Client: A phenylalanine on a surface loop of thioredoxin anchors the site covered by my 86-residue minibinder.

The target is: MMVNEIKNSQQFEQQVLNSANPVFVDFWAECCGPCRSVSPVVEELSTEYDGKVDFVKINVDENGELAQKYSVFSIPTITIFKNGEVVSQKVGASTKESFKTMIDSALS

The starting binder is: DVKEEFRRDFRYNLKRFKPFAEKIEDEGEKLKFVKFFLSIFKDELELEGLSEEDIRELLLEYAEEIAEEVGIDLEDAEEIVEEVMR

A model of the two together, with the target as the first chain:
Amino acid sequence: MMVNEIKNSQQFEQQVLNSANPVFVDFWAECCGPCRSVSPVVEELSTEYDGKVDFVKINVDENGELAQKYSVFSIPTITIFKNGEVVSQKVGASTKESFKTMIDSALS
Amino acid sequence: DVKEEFRRDFRYNLKRFKPFAEKIEDEGEKLKFVKFFLSIFKDELELEGLSEEDIRELLLEYAEEIAEEVGIDLEDAEEIVEEVMR
């Protein structure tokens, strides 16, 4: 799978904060209807940007402290990290083109 | 039923939103945060293709729930819906 699940703070540090690539982070939950619409779009993007951007997902019901730390007050929330810092955020579902614009901006 | 699915999604997110909103002491800042929260759902409902009438109806329902849970005046919450729908 191109989208890795982050299960704890150690994996978050290793795979997001210490990544050499920009990291596209999908904060989600099982009971989130719009998250179901976003998930297949994120999978498509993970294939299209393989090797350039890392893709992870974080279940907020299982990682409440991480969600709180990054002020995730509504899901889905997409956050792009670059060099360990947040460089972009989109709260709520959006289009593939909107997410591509966010990613391309982080790569430029 | 699409509307009912969106009502459930809103209520789930309201539970997450509530403690963040409660930390805001300034009423004006709290109202701006509520407006941002409602705008997220407006945008998601538009993406789903709901009519303006249906979107307004749902946002007014959400405003009533927000007012109760976050402790703002219902009149202020309803005014925010009108602002978001502009």

Consultant: That is target Phe73, which meets binder helices 1 and 2. Nothing here has been made or tested; structures and outcomes alike are predictions. Each mutant is compared with the best design so far, the parent sequence.

Client: Binder Tyr12, on helix 1, touches target Ala29, Cys31 and Ile75 and hydrogen-bonds to Asp61. Before I order Tyr12Trp, is it predicted to hurt binding?

Consultant: Yes, badly. Tryptophan reaches target Ala29, Val60 and Ile75 but loses the hydrogen bond, and binder Phe17 loses its backbone bond to target Phe73. The larger ring may shift the helix.

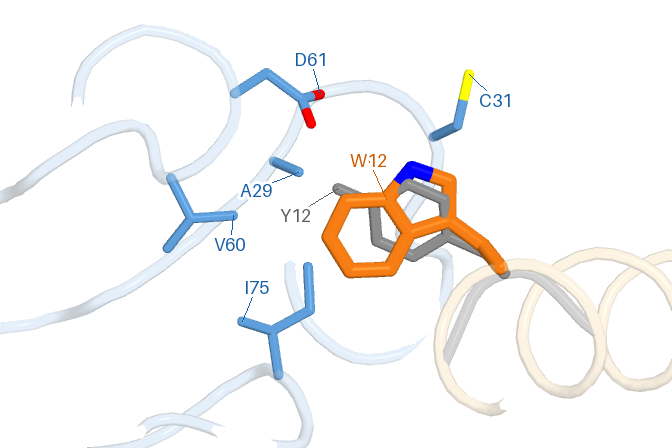
Tyr12Trp, with the old side chain gray, the new one orange, and target Ala29, Cys31, Val60, Asp61 and Ile75 blue. Throughout, dashed lines are the polar contacts of just the one model drawn; the discussion ignores those that don't recur across predictions.

Client: What is the predicted effect of Tyr12Ile, replacing that same ring?

Consultant: Negative, strongly. The mutant has no reliable placement on the target. Both swaps suggest that tyrosine's shape and hydroxyl matter here.

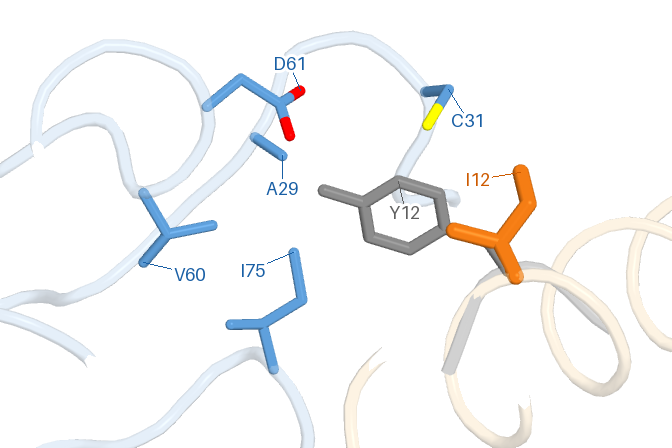
Tyr12Ile laid onto the parent's pose, near target Ala29, Cys31, Asp61 and Ile75.

Client: Binder Asn13 hydrogen-bonds to target Ser74 and the backbone of Ile75. What is the expected outcome of Asn13Pro?

Consultant: Probably much weaker binding, and no convincing docked arrangement emerges. Proline cannot supply those bonds and may distort helix 1.

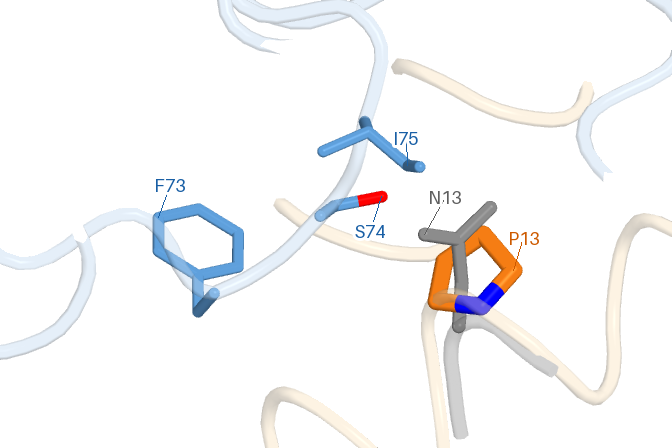
Asn13Pro laid onto the parent's pose, beside target Phe73, Ser74 and Ile75.

Client: Binder Glu5 forms a salt bridge with target Arg36. Could Glu5Ile boost predicted affinity?

Consultant: No, it likely reduces it. Isoleucine only grazes target Gly33, and the bridge from binder Arg16 to target Asp61 also disappears. Losing the charge that pairs with Arg36 is a plausible cause.

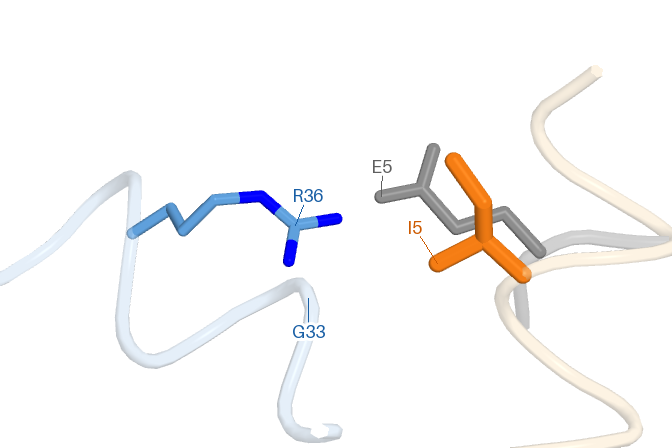
Glu5Ile with target Gly33 and Arg36.

Client: Back to the asparagine bonded to target Ser74 and Ile75: does Asn13Tyr hurt?

Consultant: Yes, predicted binding suffers greatly, and the binder's position becomes uncertain. As with proline, the small amide is gone, and a bulky ring probably cannot reproduce its close hydrogen bonds.

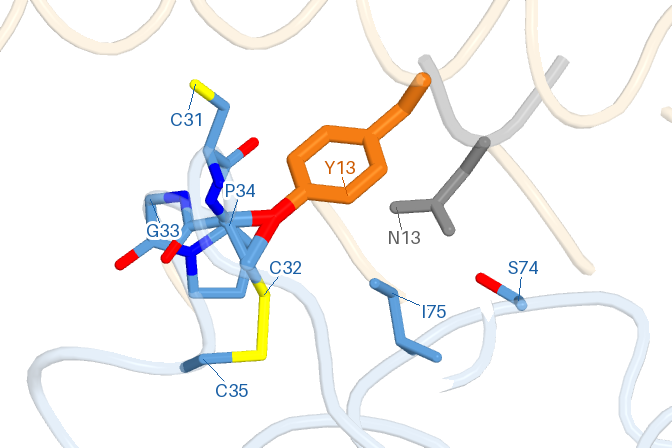
Asn13Tyr with target Cys32, Pro34, Ser74 and Ile75.

Client: Binder Arg16 lies against target Val60, Val72 and Phe73 and pairs with Asp61. What is the effect of Arg16Tyr?

Consultant: Negative, in the prediction. Tyrosine keeps target Val60 and Phe73 and hydrogen-bonds to Asp61, but loses Val72 and the salt bridge. A rigid ring may fit this spot less well than an aliphatic chain.

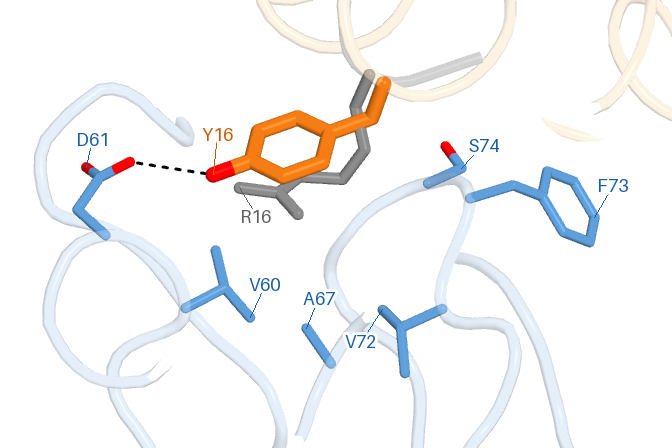
Arg16Tyr with target Val60, Asp61, Val72 and Phe73.

Client: Binder Phe20 rests on target Ser71, Val72 and Phe73. What should I expect from Phe20Trp?

Consultant: Sharply diminished binding is predicted. Tryptophan retains target Ser71 and Phe73 but trades Val72 for Gln68, suggesting that the wider ring sits differently along the loop.

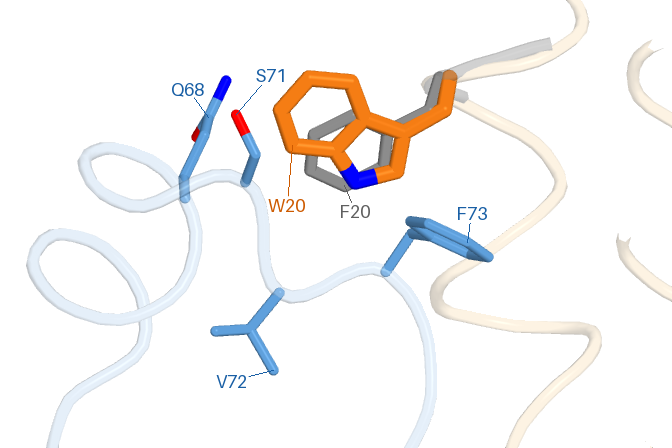
Phe20Trp with target Gln68, Ser71, Val72 and Phe73.

Client: On helix 2, binder Ile40 contacts target Phe73 and Val91. Could Ile40Phe strengthen the modelled binding?

Consultant: No, it likely weakens it severely. No dependable complex emerges, perhaps because the space is too tight for a ring.

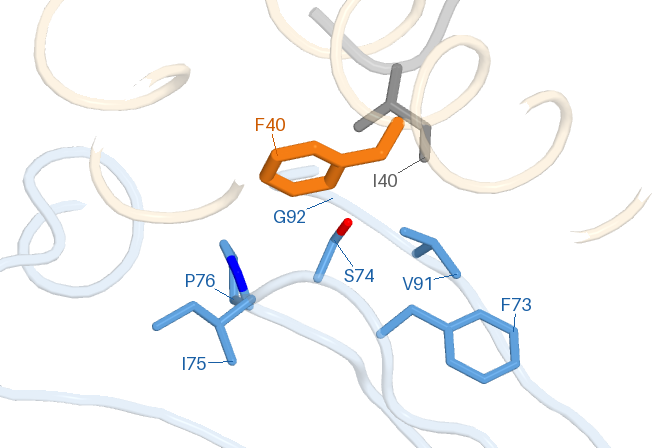
Ile40Phe with target Phe73, Ser74, Pro76 and Val91.

Client: Ile40Val trims that same side chain between target Phe73 and Val91. Before it goes on the order sheet, does it hurt?

Consultant: No, it is actually predicted to help, and this mutant becomes the parent sequence. Valine keeps target Val91 and gives up Phe73. The contacts alone don't explain the gain, though less bulk may let the helix settle more comfortably.

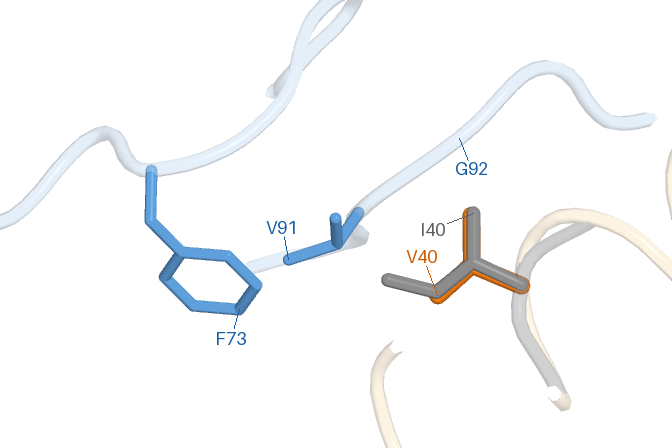
Ile40Val with target Phe73, Val91 and Gly92.

Client: Binder Leu47 sits against target Ala93 and Ser94. What is the verdict on Leu47Glu?

Consultant: Strongly negative for computed binding. Glutamate merely brushes target Thr95, and a new contact between binder Phe20 and target Gln68 does not compensate. This edge seems to prefer nonpolar packing to a charge.

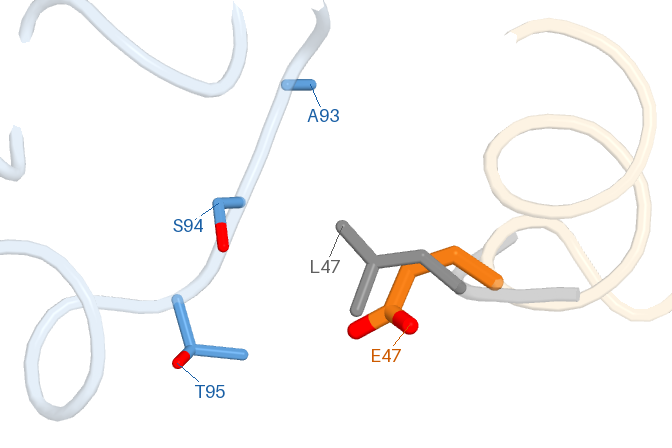
Leu47Glu with target Ala93, Ser94 and Thr95.

Client: Binder Val40 now touches target Val91. What is the expected outcome of Val40Asp?

Consultant: Probably far weaker binding, with no trustworthy docking. Small size is evidently not enough: burying a carboxylate beside a hydrophobic side chain is likely costly.

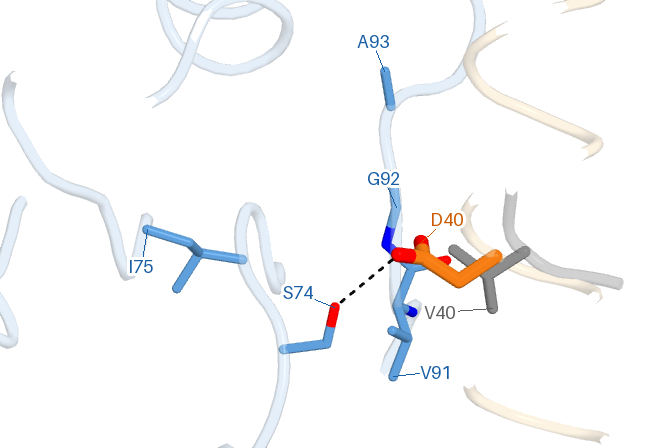
Val40Asp with target Ser74, Ile75, Val91 and Gly92.

Client: Could Phe20Val boost affinity, replacing the binder ring on target Ser71, Val72 and Phe73?

Consultant: No, predicted binding falls steeply. Valine scarcely reaches target Phe73, and binder Phe17 loses its backbone bond to that residue. With tryptophan apparently too large, valine looks too short.

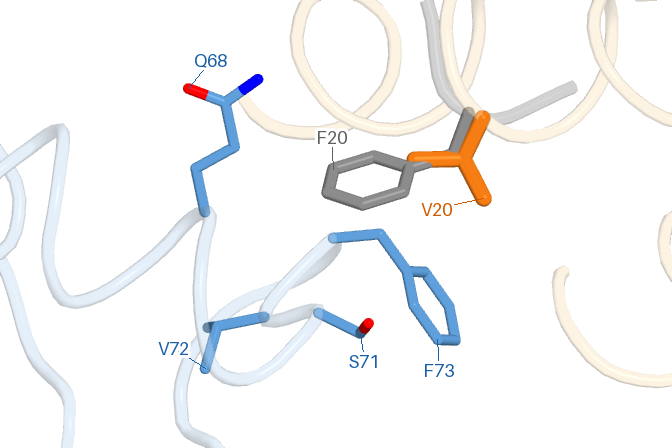
Phe20Val with target Gln68, Ser71, Val72 and Phe73.

Client: In the current parent sequence, binder Arg16 touches target Val60 and Phe73, without the salt bridge. Would Arg16Leu hurt?

Consultant: No, predicted binding improves, so it joins Ile40Val in the parent sequence. Leucine nestles against target Phe73 and Ile75, while binder Tyr12 gains target Val60. This largely nonpolar patch probably suits a compact hydrophobic side chain better than arginine or tyrosine.

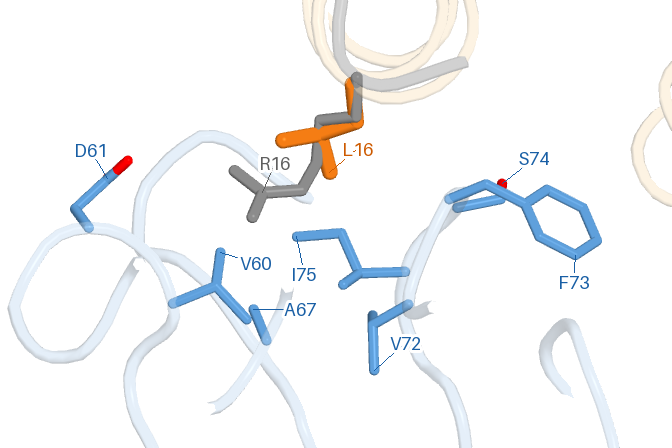
Arg16Leu with target Val60, Asp61, Phe73 and Ile75.

Client: Binder Ala21 makes no lasting contact with the target. What is the predicted effect of Ala21Val?

Consultant: Neutral. Valine doesn't engage the target either, which likely explains why little changes. The parent sequence keeps alanine.

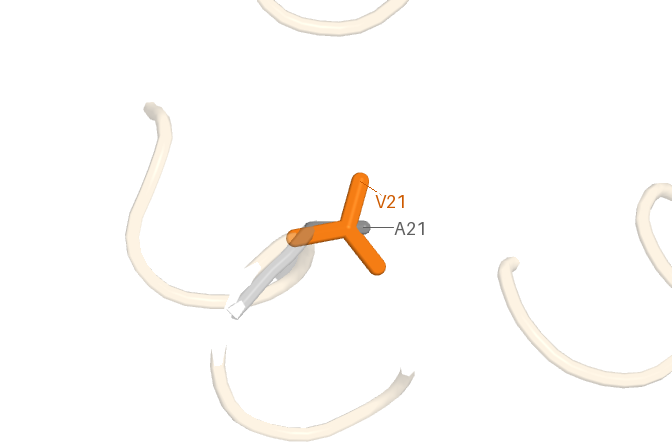
Ala21Val, with no target residue close enough to be drawn.

Client: With Leu16 in place, binder Phe20 still covers target Ser71, Val72 and Phe73. What is expected of Phe20Val now?

Consultant: Probably diminished binding again. Valine only skims target Phe73, binder Phe17 loses both its packing and its backbone bond there, and binder Asn13 loses its bond to target Ser74. The ring appears to help hold its neighbours against the loop.

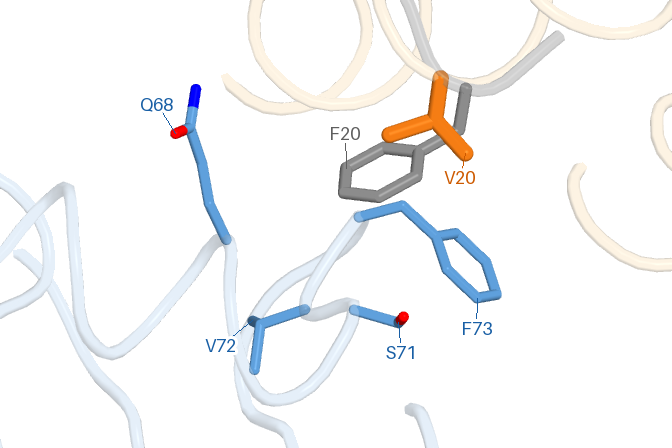
Phe20Val in the Leu16 binder, with target Ser71, Val72 and Phe73.

Client: Binder Phe41 only just reaches target Ser74. Could Phe41Thr boost affinity?

Consultant: No, a large drop is predicted. Threonine has no stable target contact, and although binder Leu16 gains target Ser74, binder Glu5 loses its bridge to target Arg36. So faint an original contact hardly explains this; the ring may brace the binder's own helices.

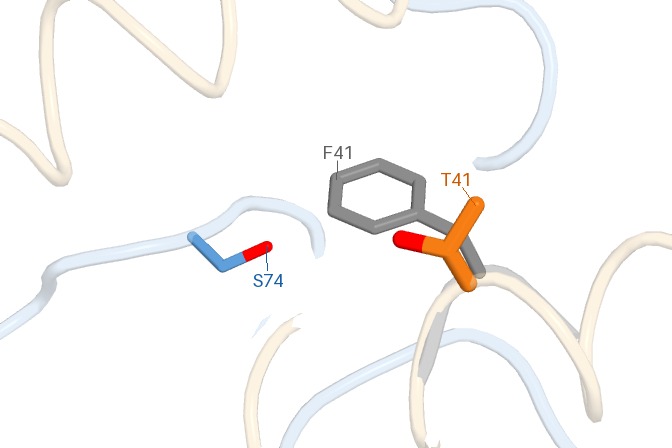
Phe41Thr with target Ser74.

Client: Which design comes out best overall?

Consultant: Arg16Leu + Ile40Val, predicted to bind far better than the start, with a confidently modelled interface.

Its sequence is: DVKEEFRRDFRYNLKLFKPFAEKIEDEGEKLKFVKFFLSVFKDELELEGLSEEDIRELLLEYAEEIAEEVGIDLEDAEEIVEEVMR

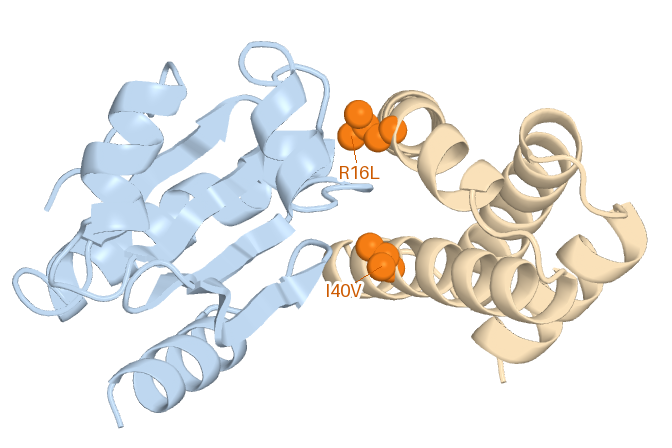
The final complex, with the target pale blue, the binder pale orange, and binder Leu16 and Val40 as orange spheres.

Client: So what does this target want from a binder?

Consultant: The predictions favor a hydrophobic cradle for target Phe73, built from binder Leu16, Phe17, Phe20, Phe33, Phe36 and Phe37. Around it they favor well-placed polar groups: binder Tyr12 bonded to target Asp61, binder Asn13 to target Ser74 and Ile75, and binder Glu5 paired with target Arg36.

On helix 2, they favor a small nonpolar residue at binder position 40 against target Val91, leucine at 47 against target Ala93 and Ser94, and keeping binder Phe41. Binder Glu44 and Glu48 hydrogen-bond to target Ala93 and Ser37 respectively, though no swap probes them.

On the binder, the predictions argue against larger rings at 12 and 20, new rings at 13, 16 and 40, proline at 13, shorter side chains at 12, 20 and 41, negative charges at 40 and 47, and removing the charge at 5.